The target is hydrogenase 3 maturation endopeptidase HyCI: MLEHLKLHLEGRVVVMGIGNTLRNDDGIGSLLVNRIKDKVPYIVYDAGANPENYLGKVIKDKPDNVVIIDAVDFGGKAGEFREWEEEGFETVNLFSTHNASLSLTINYLKNNLKADIIILIIQPQDIGFGDKLSPAVQEALDTLERWFYESTKKER

The starting minibinder is: SEEDREKLLFFYRLLKTAVDENYDDESKESVRSFVIPQIKQFPEFAGIDDEKLDAAKLAKLIRDYLRRNDQ

Backbone model:
């Protein structure tokens, strides 16, 4: 589970959570990074709804790997999550019909870093106004929090 | 459109952050060179003289457009 992401948790790692916690499931990226920031050895940014405010900091960190966590409607089941590895600006296809901000964030980082960029996307159920996760997305949050913590326990 | 507004807000905030946080000249240029080709695809910005627009002026230009067209 998340095997490509696990391989990229090496060297200097930046993890950025994106999401609006006032939009129910859209907040999962922000919530997850706040849950793990004191449990992992990575540089962690809670970008909220405005990743563009953090991109300069990420570039200055000169990471080997960047992990972006966001809620994206990719047609999956609620709470389903996937990893996606960026391979080029022109081929970015994060179901772009509904997330221009994420696409721009990825493209800007690719223009300014040689780091690999991995995107962890979670399928939302409800992104209406509100401050709570749907049950399926809450379960994904709990699962991913445990996964990140356990990923820091290296096997030698 | 909503997507166009989302893009312009992203560009504005990216530029504004570079100015407000005193990015070095190379970093400000990286922001400018990312933003300018993309906003020139909007008819309202197609004729801008990009050699005379630093990051702060470009941010103001985008903000002023967004305020005139606030929905």
């Amino acid at each position: 589970m998340l095997e490509h992401l696990k391989l990229h948790l090496e060297g200097r790692v930046v993890v950025m959570g994106i999401g609006n916690t006032l939009r129910n499931d859209d907040g999962i990226g922000s919530l997850l990074v706040n849950r793990i920031k004191d449990k992992v050895p990575y540089i962690v940014y809670d970008a909220g709804a405005n990743p563009e405010n953090y991109l300069g900091k990420v570039i200055k960190d000169k990471p080997d790997n960047v992990v972006i966590i966001d809620a994206v409607d990719f047609g999956g089941k609620a709470g389903e999550f996937r990893e996606w590895e960026e391979e080029g600006f022109e081929t970015v296809n994060l179901f772009s019909t509904h997330n221009a901000s994420l696409s721009l964030t990825i493209n800007y980082l690719k223009n300014n870093l040689k780091a690999d960029i991995i995107i962890l996307i979670i399928q939302p159920q409800d992104i209406g106004f509100g401050d709570k996760l749907s049950p399926a997305v809450q379960e994904a949050l709990d699962t991913l929090e445990r996964w990140f913590y356990e990923s820091t326990k290296k096997e030698r | 459109s909503e997507e166009d507004r989302e893009k312009l807000l992203f560009f504005y905030r990216l530029l504004k952050t570079a100015v407000d946080e005193n990015y070095d000249d190379e970093s400000k240029e990286s922001v400018r060179s990312f933003v300018i080709p993309q906003i020139k695809q909007f008819p309202e910005f197609a004729g801008i003289d990009d050699e005379k627009l630093d990051a702060a002026k470009l941010a103001k230009l985008i903000r002023d457009y967004l305020r005139r067209n606030d929905q």

All structures and effects described here are model-based predictions, and none has been measured experimentally.

The predicted effect of F10M on binding is strongly unfavorable. The binder's Phe10, in helix 1, rests against Glu52, Ser101, Leu104 and Thr105 of the target, whereas the methionine mutant cannot be placed reliably. A flexible chain may be a poor substitute for a broad, rigid ring. The starting design remains the template, the best design so far, on which each new mutant is built.

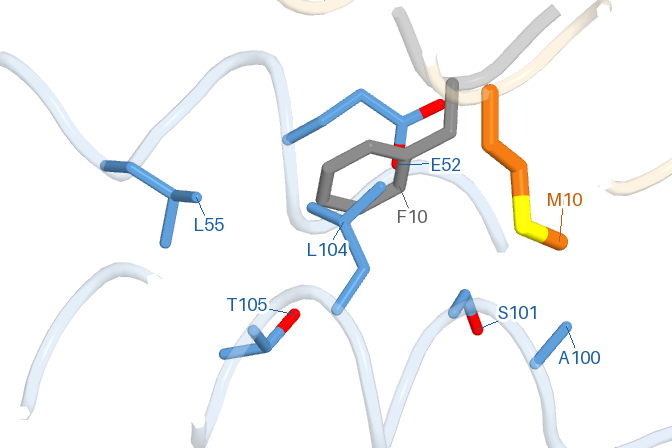
F10M beside target Glu52, Ser101, Leu104 and Thr105, with the old side chain gray, the new one orange and target residues blue. Dashes in these pictures mark polar contacts in a single prediction; the text follows the consensus of the predictions, so the two can differ.

Relative to the template, R13K with L14N and Q38M greatly weakens the modelled association. In the template, Arg13 forms a salt bridge with target Glu52, Leu14 meets target Glu52 and Tyr108, and Gln38 grazes target Leu104. No dependable complex emerges for the mutant. Making position 14 polar is a plausible cause, though not an isolated one.

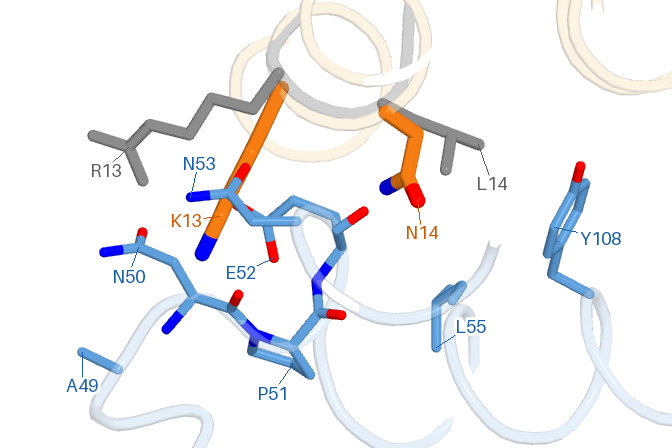
L14N and R13K, laid onto the earlier design's pose, near target Asn50, Glu52 and Tyr108.

In the mutant carrying E6K, R13K and Y23W, the predicted interaction is weakened. The binder's Lys13 keeps the salt bridge and hydrogen-bonds to target Asn50. However, position 6 loses its hold on target Ala100 and the Ser101 backbone, and Trp23, in the binder's loop, touches target Gly56 without the tyrosine's backbone hydrogen bond. These losses may account for the decline.

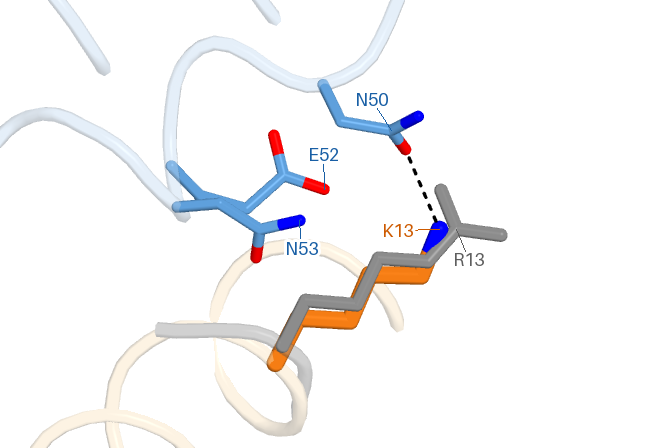
R13K with target Asn50, Glu52 and Asn53.

Taken together, S27A, Q38H and Q41E leave computed binding about where it was. All lie in helix 2, where positions 27 and 41 make no lasting target contact before or after, and histidine, like glutamine, only brushes target Leu104. The template is unchanged.

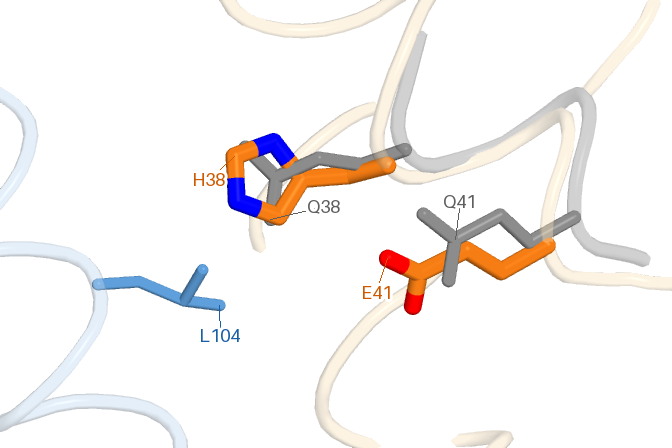
Q38H and Q41E with target Leu104.

For S30Y, the predicted effect on binding is unfavorable. Ser30 in the binder's second helix hydrogen-bonds to target Asn112, while tyrosine merely skims that residue and target Tyr108. The ring probably carries the hydroxyl too far out to make the same bond.

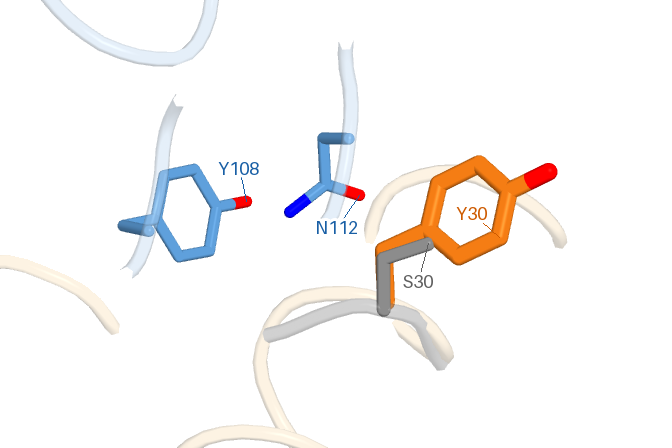
S30Y with target Tyr108 and Asn112.

Compared with the template, L15S strengthens the modelled association. Neither side chain at this helix 1 position steadily touches the target, and the neighboring Leu14 loses its contact with target Glu52, so the contacts do not explain the gain. This mutant becomes the template.

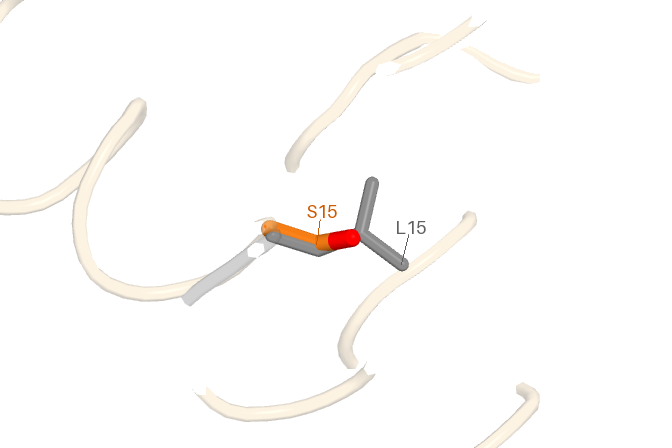
L15S, with no target residue close enough to be drawn.

With F11M, Y23N and F34W, the interaction is predicted to weaken. The binder's Trp34 keeps the phenylalanine's contacts with target Leu104, Asn107 and Tyr108, adding a hydrogen bond to Asn107 and a contact with Asn111. Position 11, however, lets go of target Leu104, position 23 trades target Gly56 for a hydrogen bond to Lys60, and the binder's Arg13 leaves target Asn50. The new contacts apparently fail to compensate.

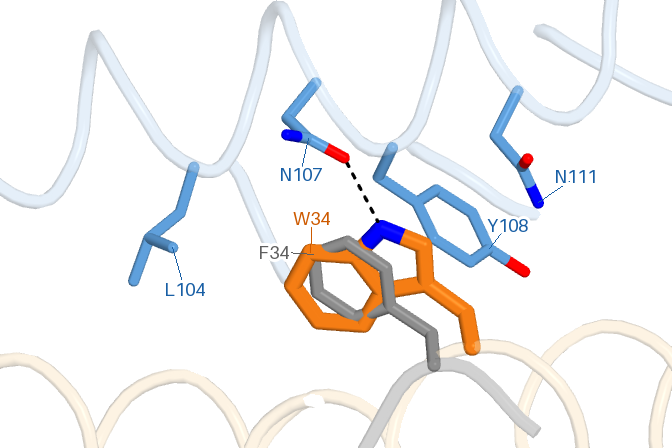
F34W with target Leu104, Asn107, Tyr108 and Asn111.

In combination, K7I, S27Q and N69H push predicted binding upward. The binder's Ile7 gives up target Ala100 but stays against Leu104, a good partner for a nonpolar side chain. At position 27, where serine now only grazes target Tyr108, the longer glutamine hydrogen-bonds to the backbone of target Gly56. Position 69 has no steady target contact either way. The credit cannot be divided, and all three mutations enter the template.

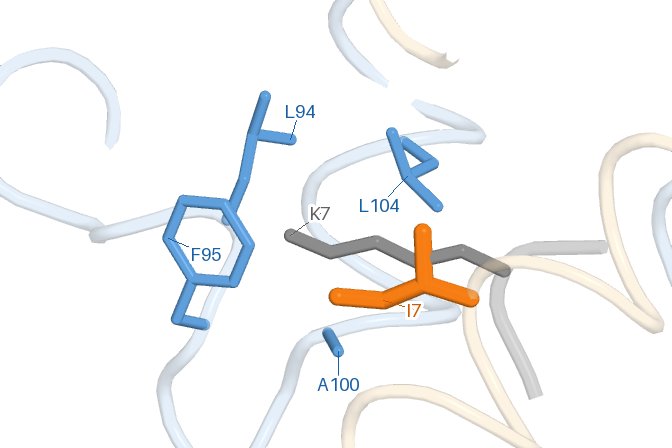
K7I with target Leu94, Phe95, Ala100 and Leu104.

The computed effect of D4E, I7K and T17Q on binding is unfavorable. Position 4 stays off the interface, and the restored Lys7 regains target Ala100. Glutamine at 17 still touches target Asn53 but lacks the threonine's hydrogen bond, and the binder's Gln27 loses its bond to target Gly56. The two missing bonds offer a likely explanation.

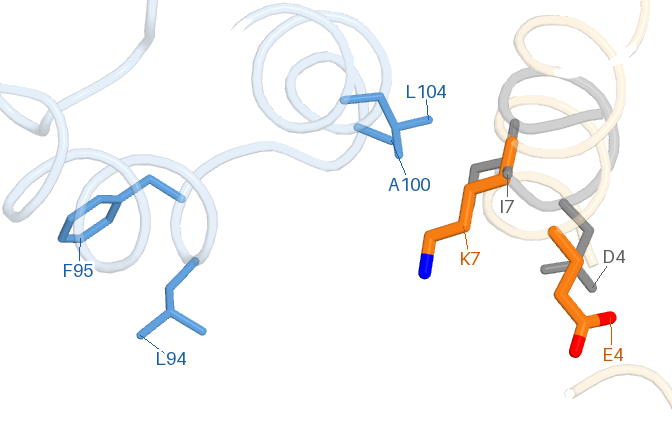
I7K and D4E with target Leu94, Phe95, Ala100 and Leu104.

Relative to the template, L14I with Y23K and F42Y sharply weakens the predicted association. The binder's Ile14 retains target Tyr108 and adds Glu52, and position 42 remains out of contact. Position 23 loses target Gly56, while the binder's Arg13 and Thr17 no longer lie against target Asn50 and Asn53, respectively. Such scattered losses suggest a disturbed fit, traceable to no single mutation.

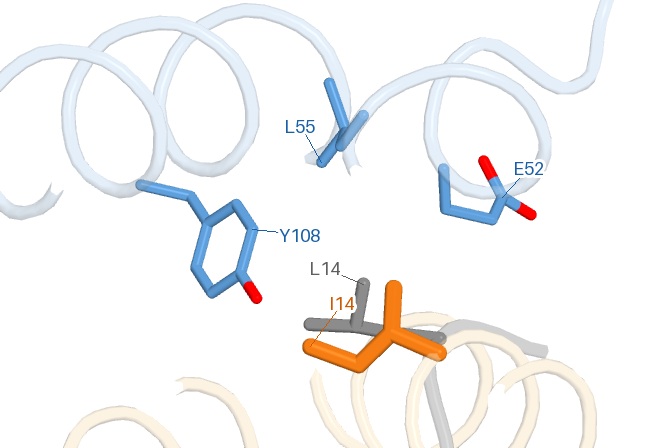
L14I with target Glu52, Leu55 and Tyr108.

In the D4N, F10I and F11M mutant, the modelled interaction is much weaker. The binder's Ile10 keeps most of the ring's partners but exchanges target Thr105 for Ala100. Its Met11 still meets target Leu104, its Leu14 regains target Glu52, and position 4 remains uninvolved. With so little contact lost, the shape of the two aromatic rings may be what is missed.

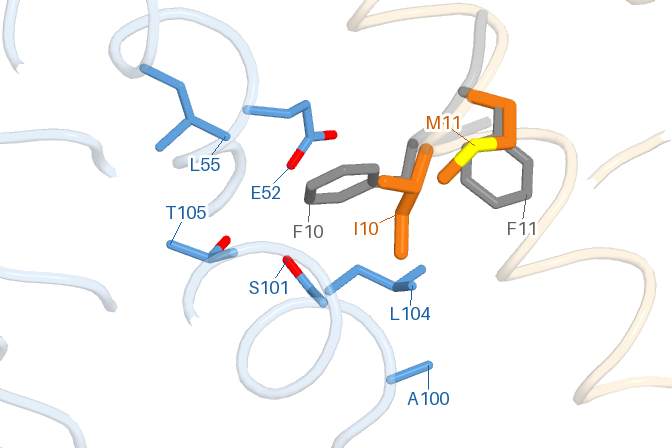
F10I and F11M with target Glu52, Ala100, Ser101, Leu104 and Thr105.

Together, F10V, R13T and Y23H drive expected binding far downward. The mutations remove the ring that lies against target Leu104 and Thr105, the charge that pairs with target Glu52, and the tyrosine that bonds to target Gly56. Any of these could matter, but the mutant's placement is too uncertain to assign new contacts.

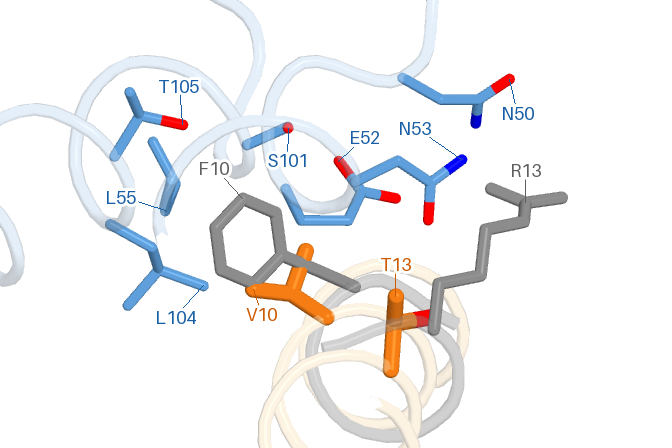
F10V and R13T with target Asn50, Glu52, Leu104 and Thr105.

The predicted effect of T17P, Q27S and Q38F on binding is severely unfavorable. The template's Thr17 and Gln27 hydrogen-bond to target Asn53 and Gly56, and its Gln38 is peripheral; the mutant has no credible bound arrangement. Proline lacks the threonine's hydroxyl and may distort helix 1, while serine is probably too short to replace the glutamine.

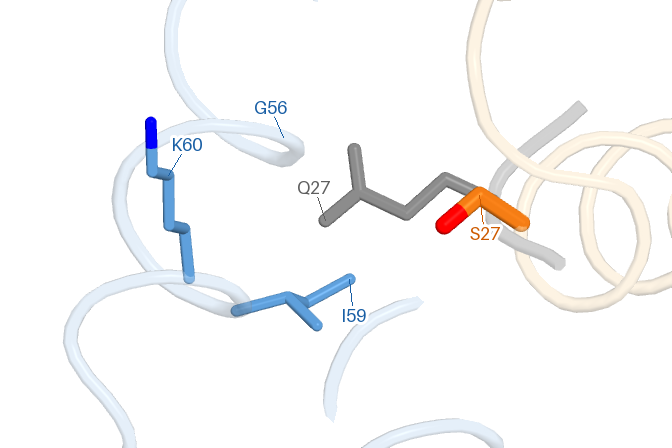
Q27S with target Gly56, Ile59 and Lys60.

Against the template, Q38Y does not appreciably alter the modelled association. A glancing contact with target Leu104 disappears, and the binder's Ser30 settles against target Tyr108. Position 38 appears to contribute little, and the mutation is not kept.

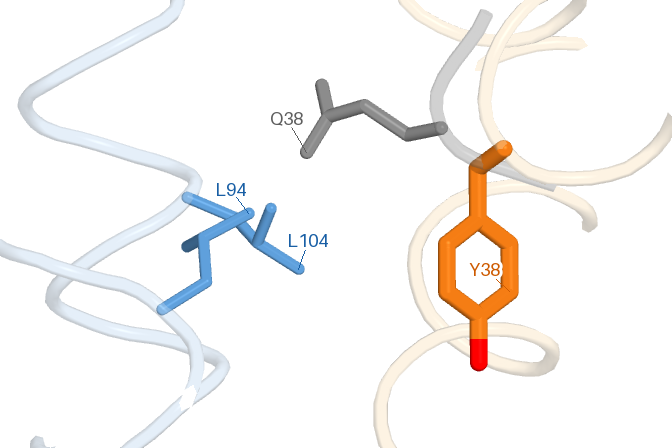
Q38Y with target Leu94 and Leu104.

In the mutant combining Y23Q, R63E and D70P, the predicted interaction is strengthened. The binder's Gln23 only brushes target Gly56, giving up the tyrosine's hydrogen bond, and positions 63 and 70 have no lasting target contact before or after. Elsewhere, the binder's Glu21 gains a salt bridge with target Lys57, which may outweigh the loss, although the mutation responsible is unknown. All three join the template.

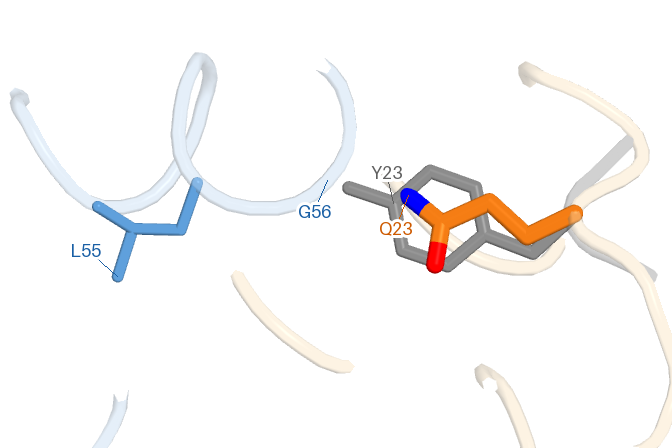
Y23Q with target Leu55 and Gly56.

On its own, F10S pushes computed binding downward. Serine replaces the ring's broad packing with a hydrogen bond to target Glu52, and the binder's Ile7 leaves target Leu104. Meanwhile, the binder's Leu14 reaches target Glu52, its Asp24 forms a salt bridge with target Lys60, and its Gln27 leans on the same lysine. These additions seem unable to make up for the aromatic surface.

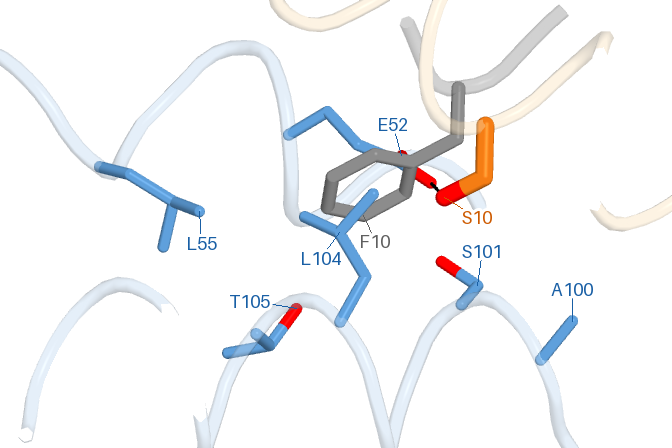
F10S with target Glu52, Ser101, Leu104 and Thr105.

For F10L with R13S and V31L, the expected effect on binding is strongly unfavorable. The mutant lacks both the ring at 10 and the charge that pairs with target Glu52, and its position on the target is unresolved. Since the template's Val31 scarcely reaches target Tyr108, the two helix 1 mutations are the likelier causes.

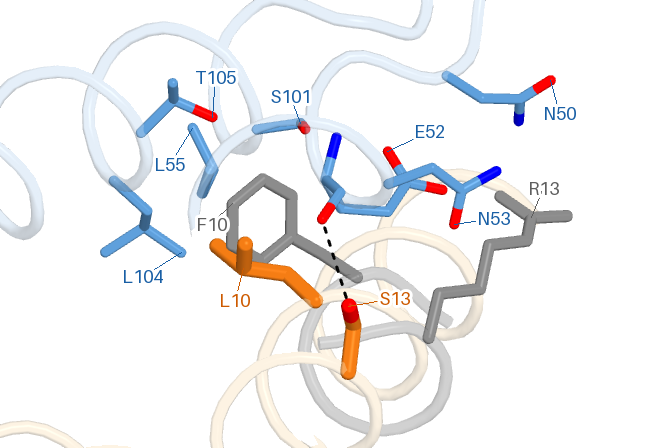
F10L and R13S with target Asn50, Glu52, Leu104 and Thr105.

The best design carries K7I, L15S, Y23Q, S27Q, R63E, N69H and D70P, and is predicted to bind far better than the starting one, through a confidently modelled interface. Its sequence is: SEEDREILLFFYRLSKTAVDENQDDEQKESVRSFVIPQIKQFPEFAGIDDEKLDAAKLAKLIEDYLRRHPQ

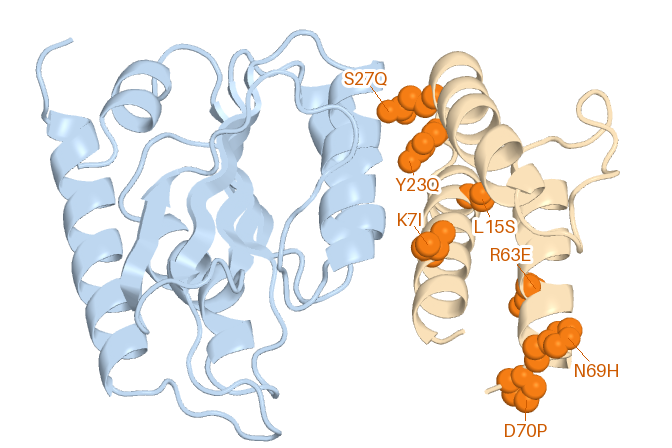
The final complex, with the target pale blue, the binder pale orange and side chains that differ from the start as orange spheres.

The predictions favor a binder that covers the target's helical surface around Leu104 and Tyr108 with nonpolar side chains. The clearest preference is for phenylalanine at binder position 10, since every mutant replacing it fares worse, including two that change nothing else. Around it, the binder's Ile7 and Phe11 meet target Leu104, its Leu14 meets target Leu55 and Tyr108, and its Phe34 spans target Leu104, Asn107 and Tyr108.

Beside this patch, the favored design supplies polar partners: arginine at 13 for target Glu52, threonine at 17 for target Asn53, glutamate at 21 for target Lys57, glutamine at 27 for the backbone of target Gly56, and a small serine at 30 for target Asn112. Of these, only the serine is tested by a single mutation. The predictions argue against losing the ring at 10 or placing a bulky tyrosine at 30 and, less certainly, against removing the charge at 13, making 14 polar, or putting proline in the first helix.